# Recognizing a hydrophobic helix and its neighboring loop: a nanobody against a streptococcal immunity protein

## The starting design and how it sits

The target is a bacteriocin immunity protein from Streptococcus, one of a class of proteins that protect bacteria from bacteriocins, often their own. The sequence used may be a single domain of it.

Target sequence: MNKECHSLYRQIQLSYGNAGIRENEELSQMLLTASNQLIRSENVSLVAARLNRQLDLYLASHALKLPQAMLVLKQKLQVEAQNYRVAKVPSVMLTLFGFGKK

The binder is a nanobody, a single antibody domain that reaches its target mainly through three loops, CDR1, CDR2 and CDR3.

Starting design: QVQLVESGGGSVQAGGSLRLSCAASGSFSSVYAMGWFRQAPGKEREGVAALIKVTGSTYYANSVKGRFTVSLDNAKNTVYLQMNSLKPEDTALYYCAAHAFVDDSGGDVRIKEYWGQGTQVTVSA

This is the structural model for those sequences.
């Protein structure tokens, strides 16, 4: 894996190592899927954009709550996703400011 | 615990400019987005501009694109709204807002929304 791929992969693994995340079937499946996509494609910005959107949807469906162990990953995803057509995919956070679809 | 203090509102003639400021204090390392809403008399509150802190990405309502610019000074934890080519239709109470991750219970965080008290902008014909 290239340096950027390895960095994202490692952060996903750090979050996945948290027991609370492993017991959360929804989040653990997202992380496993993203890890496999990263290994297969090495397209860091695409994988980051997809996972970031999934976490935004998770926040929207879980009273805007997120396990604390996911916070560092969430912030990294926002940075890594900015190069993958970020302007075309509004986040749940922009929805809270009245932009994008509800 | 994020406190927001707006300043820079006032009265101006159409075509004029104003710059609003919103200083954030408290736990602003947890703030991930800041922006501006406005509410005119008899209308619903609407989003005006927003900025994602970590990326610097900015977003605008269609009614203000090309005239308003939102920006962030990370050193001062202050978001600005530069308003140019003002129109009477821009007359409103302008609110600063911030969204932050805060502790919720032991192992979780949640998004909390913080609001300033608002600053009046009046644009006369």

Numbering simply runs along each chain as shown, not by an antibody scheme. No laboratory test stands behind this account: the structures, and every effect on binding, are computed.

In the starting model, CDR1 and CDR2 faced a greasy patch near the target's C-terminal end. The binder's Y32 lay against target M93, A33 against F97, and A50 against F97 and F99, while I52 and Y59 both rested on L94. V54 and T55 touched target Q78 and V79.

CDR3 covered the other side. H99 met target L96 and F97, and F101 sat among L59, L71 and M93. Further along, D104 formed a salt bridge with K65, and G107, V109 and I111 paired backbone to backbone with target Q68, L66 and L64.

## Y32F + S57R + D103S

The first design combined three substitutions. In CDR1, Y32, which rested on target M93, became phenylalanine. In CDR2, S57, which had no steady contact, became arginine. In CDR3, D103, which only grazed target Q68, became serine.

Together they were predicted to be very helpful, and the triple became the running best. F32 now lay against target V92 and L96. R57 hydrogen-bonded through its side chain to the backbone of V86, although it also sat near R85, which carries the same charge. S103 made no steady contact. A33, I52 and Y59 shifted too, with I52 moving from L94 to M93. The new hydrogen bond may have contributed, but the three substitutions were not separated here.

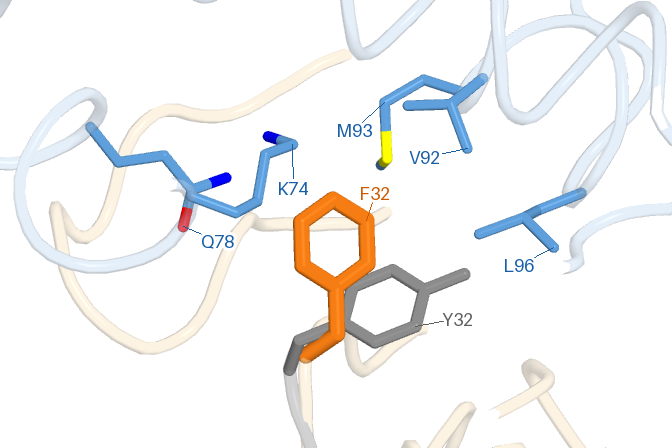
Close-up of Y32F near target residues K74, Q78, V92, M93 and L96, with the old side chain in gray, the new one in orange and the target in blue. Only one of the repeated predictions is pictured each time, with dashes for its possible hydrogen bonds; some don't hold up in repeat predictions, and the text doesn't count them.

## H99Y

H99, in CDR3, touched target L96 and F97. This design replaced it with tyrosine, a larger aromatic residue.

The modelled interaction got much weaker, and the running best was kept. Y99 still touched L96 and F97, and its side chain even gained a hydrogen bond to the backbone of L96, while F32 lost its contact with V92. The contacts at position 99 do not explain the drop; the extra bulk may have fitted poorly.

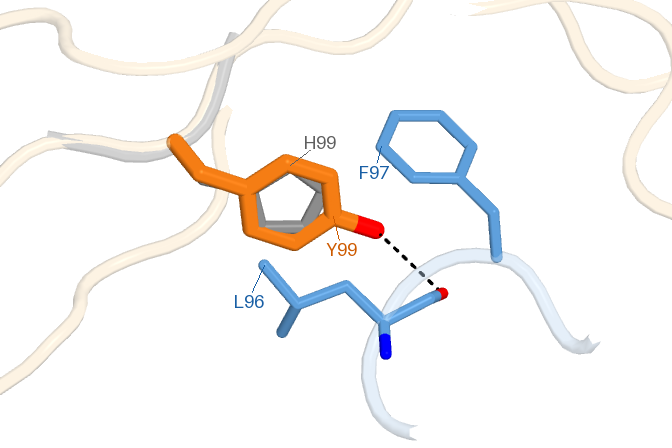
Close-up of H99Y beside target residues L96 and F97.

## I52T

I52, in CDR2, lay against target M93 in the running best. Threonine is smaller and carries a polar hydroxyl.

The substitution was predicted to be harmful, though not drastically so, and it was not carried forward. T52 still touched M93, and V54 gained V79, but F32 again lost V92. A likely reason is that threonine offers less greasy surface to a hydrophobic neighbor.

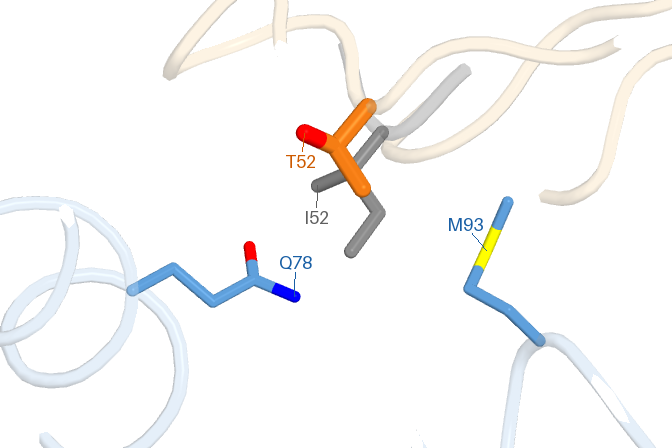
Close-up of I52T beside target residues Q78 and M93.

## Y59L

Y59, in CDR2, had one of the broadest contacts in the running best, touching target V89, P90, M93 and F99. Leucine keeps the greasy character but has no aromatic ring.

This design was predicted to be strongly harmful, so the running best stood. L59 held on to V89 and F99 but lost P90 and M93. Elsewhere, F32 lost V92 and T55 lost Q78. The smaller side chain probably could not span the same surface.

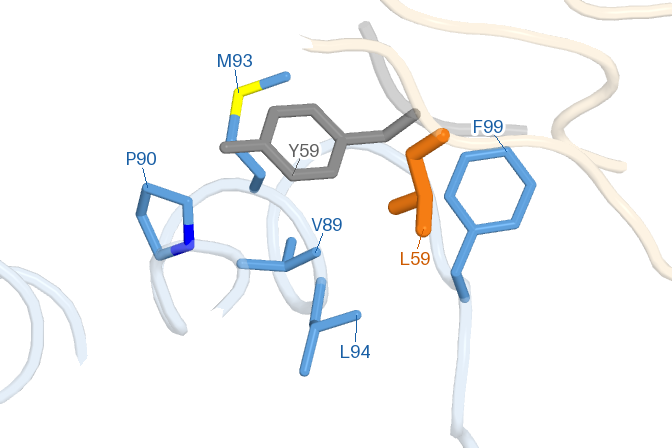
Close-up of Y59L among target residues V89, P90, M93, L94 and F99.

## Y59W

The next design returned to Y59 and its four target neighbors, this time with tryptophan, which is aromatic but larger.

Here too the modelled interaction became far weaker, and tyrosine stayed. W59 touched the same four residues, V89, P90, M93 and F99; the only listed loss was F32's contact with V92. The contact list therefore says little about the cause, though tryptophan's greater size may have strained the fit.

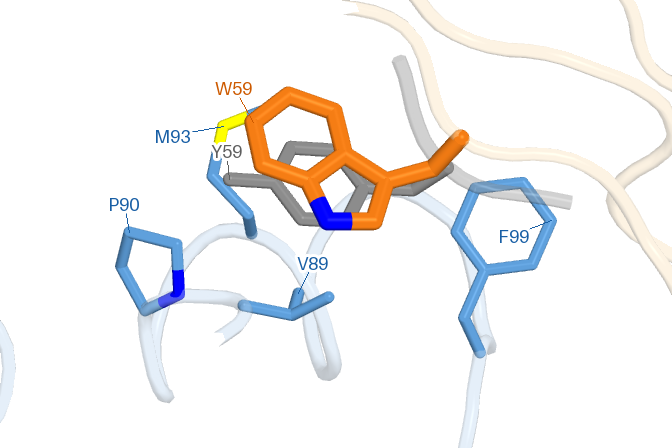
Close-up of Y59W among target residues V89, P90, M93 and F99.

## I52G + Y59T + R110K

Three positions changed at once. I52, resting on target M93, became glycine. Y59, with its four neighbors, became threonine. In CDR3, R110, which lay along target K65, became lysine.

The combination was predicted to be severely harmful and was dropped. The model gave no reliable placement, so there are no new contacts to interpret. Losing greasy surface at both 52 and 59 is a plausible cause, since milder changes there had already hurt, but the share of R110K is unknown.

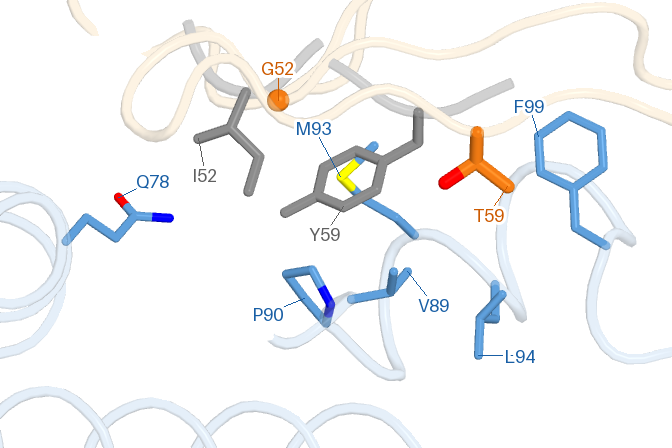
Close-up of Y59T and I52G near target residues Q78, V89, P90, M93, L94 and F99.

## F101Q

F101, in CDR3, sat against target L59 and L71 in the running best. Glutamine replaced its aromatic ring with a polar, uncharged chain.

The prediction was a large loss of binding, and phenylalanine was retained. Again the model could not place the binder dependably, so no new contacts can be read. The likely reason is polarity: glutamine is a poor match for two leucines.

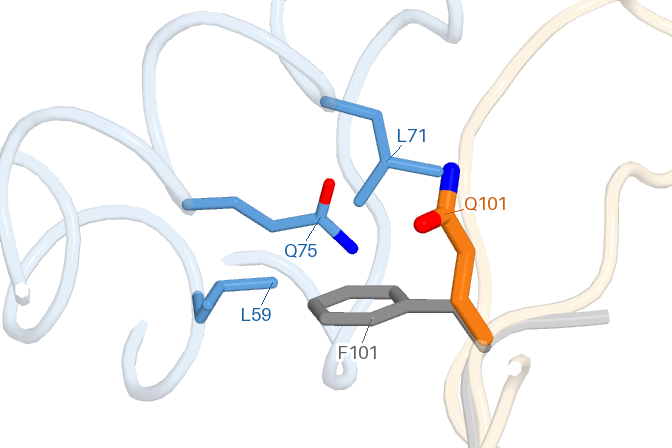
Close-up of F101Q, laid onto the earlier design's pose, with target residues L59, L71 and Q75.

## F32Y + T55D + R57S

This design put tyrosine back at 32, where F32 touched target V92 and L96. It also changed T55, which lay against Q78 and Q82, to aspartate, and R57, bonded to the backbone of V86 but close to the like-charged R85, to serine.

The set was predicted to be very harmful, and the running best was unchanged. That is surprising on local contacts alone. D55 gained a salt bridge with target R85, a hydrogen bond to Q78 and, through its own backbone, another to Q82; S57 hydrogen-bonded to R85. Meanwhile, Y32 returned to M93, A33, I52 and Y59 all lost M93, and I52 and Y59 turned to L94. The new polar contacts evidently did not make up for whatever was lost, and the blame cannot be divided among the three.

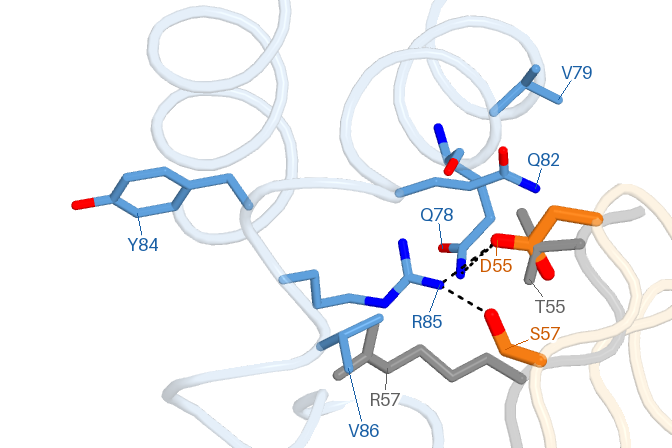
Close-up of T55D and R57S near target residues Q78, V79, Q82, Y84, R85 and V86.

## Y59I

Y59, still touching target V89, P90, M93 and F99, was next replaced by isoleucine, a branched greasy residue.

The modelled interaction weakened greatly, and the substitution was rejected. I59 kept V89, M93 and F99 but lost P90. V54 gained V79, while F32 lost V92 and T55 lost Q78. As with leucine, the missing aromatic ring is the likeliest reason.

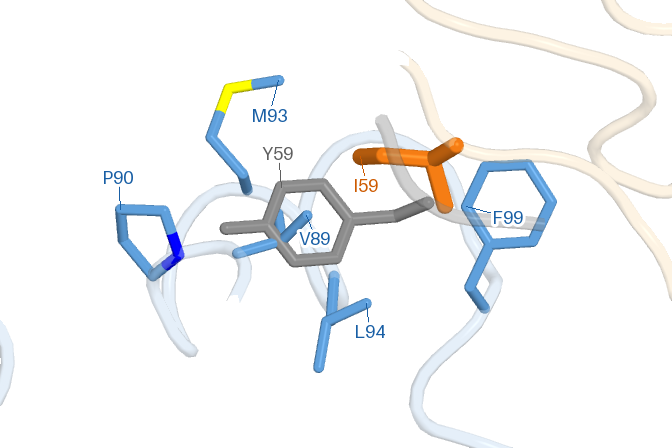
Close-up of Y59I among target residues V89, P90, M93, L94 and F99.

## F32S

F32, in CDR1, lay against target V92 and L96. Serine removed the ring and left a small polar side chain.

The design was predicted to be harmful, by a moderate margin, and phenylalanine stayed. S32 did no more than graze M93. Y59 lost V89 and P90 while gaining L94, and F101 and I111 both gained M93. Loss of greasy surface at 32 probably mattered most.

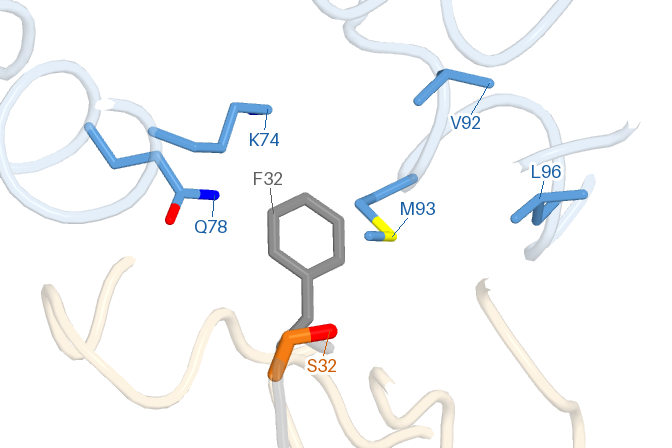
Close-up of F32S near target residues K74, Q78, V92, M93 and L96.

## V54L + T55S + H99Y

In CDR2, V54, resting on target Q78, became leucine, and T55, touching Q78 and Q82, became serine. In CDR3, H99, against L96 and F97, became tyrosine.

Binding was predicted to be much weaker, so the design was set aside. L54 touched Q75 instead of Q78, S55 had only slight contact with Q78 and Q82, and Y99 repeated its hydrogen bond to the backbone of L96. F32, A33 and R110 each lost a contact. H99Y had been strongly harmful alone and could account for the result, but this design does not show what V54L or T55S did.

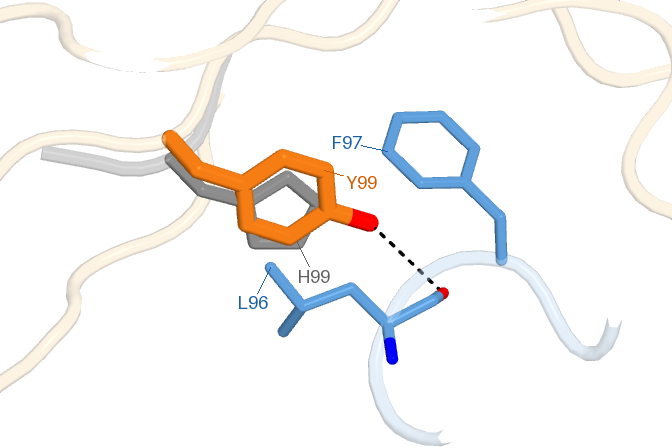
Close-up of H99Y, from the triple substitution, beside target residues L96 and F97.

## V54L

Now V54L was made alone. The valine touched only target Q78; leucine is one carbon longer.

The substitution was predicted to be helpful, and it joined the running best. L54 reached target Q75, Q78 and V79. The longer greasy side chain probably covers more of this helix surface, including the carbon portions of the two glutamines.

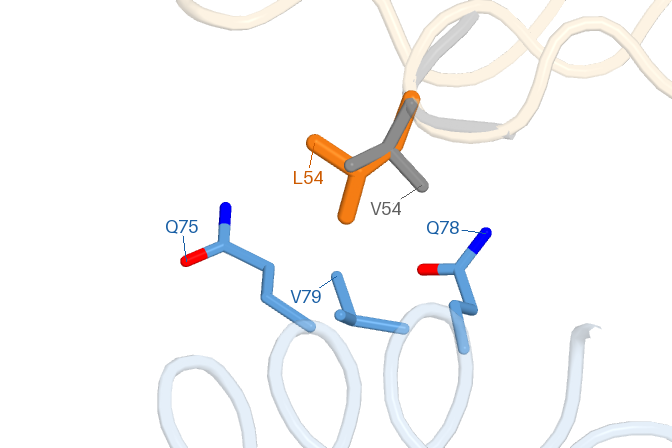
Close-up of V54L beside target residues Q75, Q78 and V79.

## D108N

D108, in CDR3, rested on target L66. Asparagine has nearly the same size and shape but no charge.

The prediction was strongly harmful, and aspartate was kept. N108 still touched L66, while at a distance F32 lost Q78 and V92, and A33 lost M93. Loss of the negative charge is the obvious chemical difference, but no charged target partner was seen for D108, so the cause remains open.

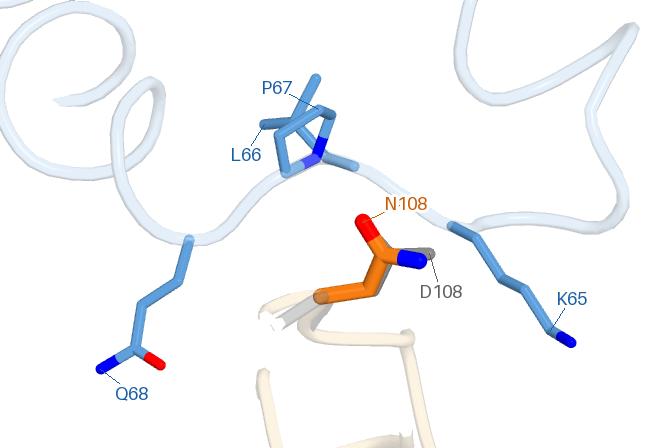
Close-up of D108N near target residues K65, L66, P67 and Q68.

## I111F

I111, near the end of CDR3, lay against target L59 and L64 and paired with L64 through the backbone. Phenylalanine put a large ring there.

The modelled interaction got far weaker, leaving the running best as it was. No trustworthy placement emerged, so the fate of the backbone pairing is unknown. The ring was probably too bulky for the space.

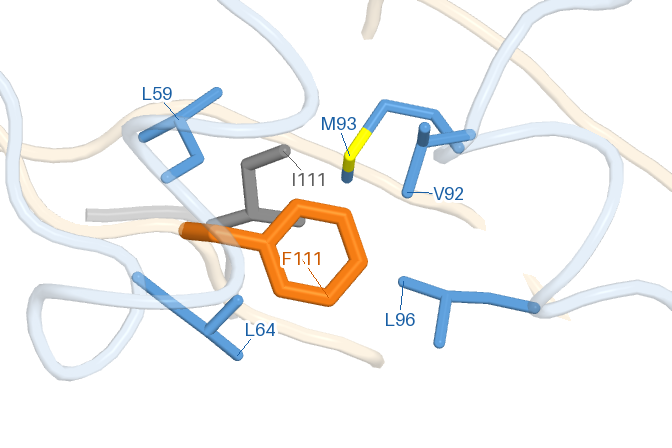
Close-up of I111F near target residues L59, L64, V92, M93 and L96.

## F32L + Y59I + F101Y

Three greasy contacts changed together. F32, touching target Q78, V92 and L96, became leucine. Y59, on V89, P90, M93 and F99, became isoleucine. F101, against L59 and L71, became tyrosine.

The outcome was predicted to be very harmful, and none of the three was kept. L32 merely brushed its old neighbors, I59 exchanged V89 and P90 for L94, and Y101 kept L71 but lost L59. Y59I had been strongly harmful by itself, so it may explain much of this, but the other two were not isolated.

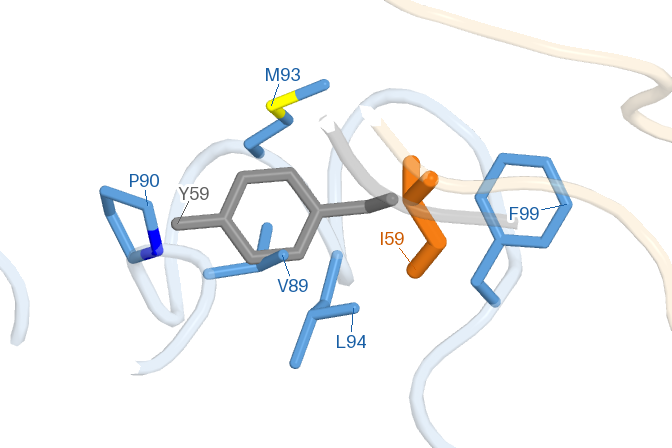
Close-up of Y59I, from the triple substitution, among target residues V89, P90, M93, L94 and F99.

## G35K

G35, in CDR1, had only slight contact with target F97. Lysine introduced a long, positively charged side chain.

This was predicted to be highly harmful, and glycine remained. K35 lay against target L94, and Y59, T55 and I111 each gained a contact, but F32 lost all three of its own: Q78, V92 and L96. A long charged chain is probably a poor fit in this greasy, close-packed region.

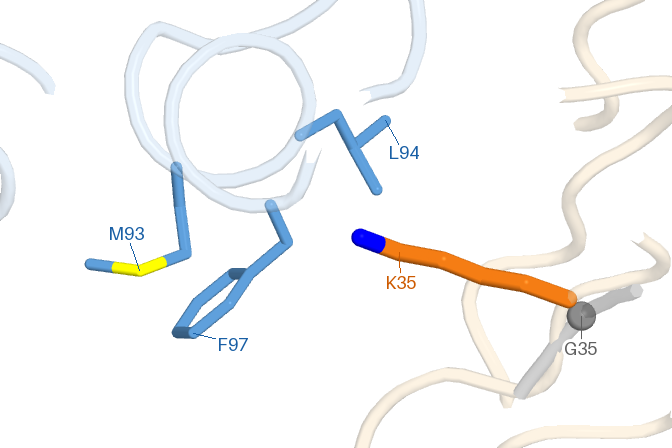
Close-up of G35K near target residues M93, L94 and F97.

## A33F

A33, in CDR1, touched target M93. Phenylalanine is greasy too, but far larger.

The modelled interaction weakened sharply, and alanine was retained. On paper the contacts grew: F33 met target L94, F97 and F99, and F32 and F37 gained contacts with F97 and F99. Yet F32 lost Q78, V92 and L96. The added bulk probably disturbed the neighboring fit.

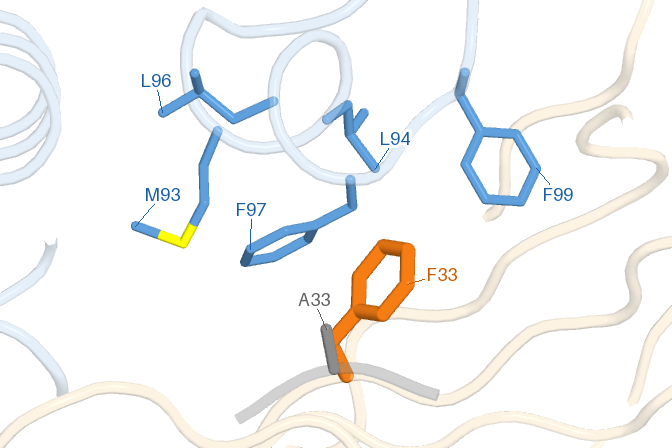
Close-up of A33F near target residues M93, L94, L96, F97 and F99.

## I111L

I111 was revisited with leucine, which has the same number of atoms arranged differently. The isoleucine touched target L59 and L64 and paired with L64 through the backbone.

The substitution was predicted to be helpful and entered the running best. L111 kept the backbone pairing and its contact with L64, and exchanged L59 for L96. The different branching probably suits this greasy pocket better.

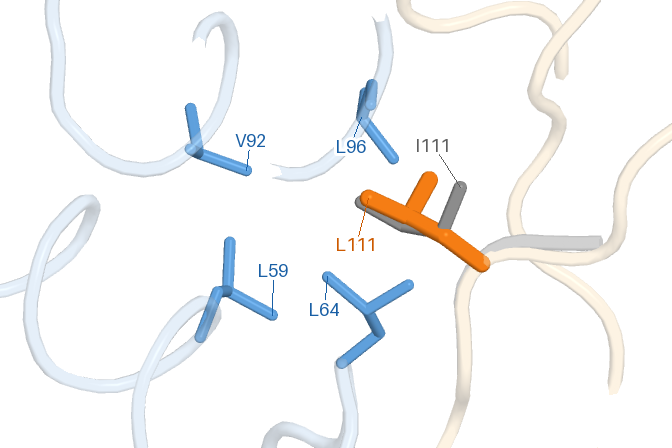
Close-up of I111L near target residues L59, L64, V92 and L96.

## F32Y

F32, touching target Q78, V92 and L96, was changed alone to tyrosine, which adds a hydroxyl to the ring.

It was predicted to be harmless, with no clear change either way, and the running best kept phenylalanine. Y32 stayed on V92 and L96 but lost Q78. The aromatic ring was preserved, which probably explains the small effect. It also hints that Y32F was not the main source of the first design's gain, though the surrounding sequence had since changed.

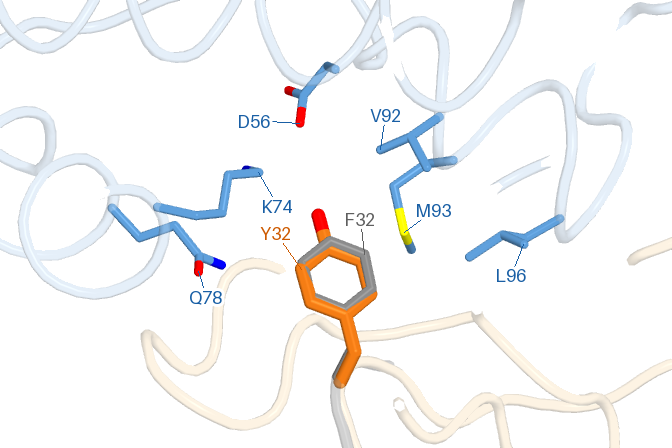
Close-up of F32Y near target residues D56, K74, Q78, V92, M93 and L96.

## The overall best

The best design carried Y32F, S57R, D103S, V54L and I111L. Its interaction was predicted to be far stronger than that of the starting design, with a confidently modelled interface.

Final design: QVQLVESGGGSVQAGGSLRLSCAASGSFSSVFAMGWFRQAPGKEREGVAALIKLTGRTYYANSVKGRFTVSLDNAKNTVYLQMNSLKPEDTALYYCAAHAFVSDSGGDVRLKEYWGQGTQVTVSA

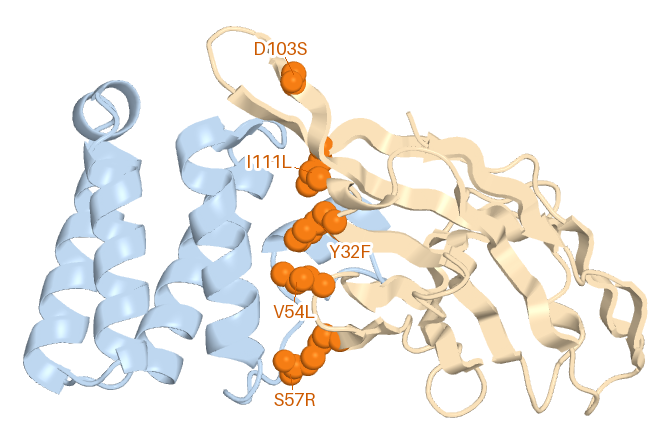
The whole final complex, with the target in pale blue, the binder in pale orange, and the side chains that differ from the start as orange spheres.

## What this target wants from a binder

The predictions favor a binder that lays closely fitted greasy side chains over the target's M93, L96, F97 and F99 region while CDR3 runs along L64 to Q68.

Position 59 is the most thoroughly tested. It wants tyrosine: leucine, isoleucine and tryptophan each did great harm alone, so neither greasiness nor an aromatic ring is enough. Position 32 wants an aromatic ring; phenylalanine and tyrosine scarcely differed in the latest setting, while serine was worse. Position 52 favors isoleucine over threonine, and 54 favors leucine over valine.

In CDR3, position 101 needs a greasy aromatic rather than glutamine, and tyrosine there remains unresolved. Position 111 wants leucine, with isoleucine second and phenylalanine too large. H99 and D108 are best left alone, even though contacts do not fully explain why. The D104 salt bridge with target K65 persisted in the final model, but its value was never tested.

Small residues matter too: the predictions disfavor phenylalanine at 33 and lysine at 35. R57 came in with a very helpful set and left with a very harmful one, which makes it promising but unproven. The broader caution is that added contacts, even a salt bridge, did not guarantee stronger predicted binding when the surrounding fit changed.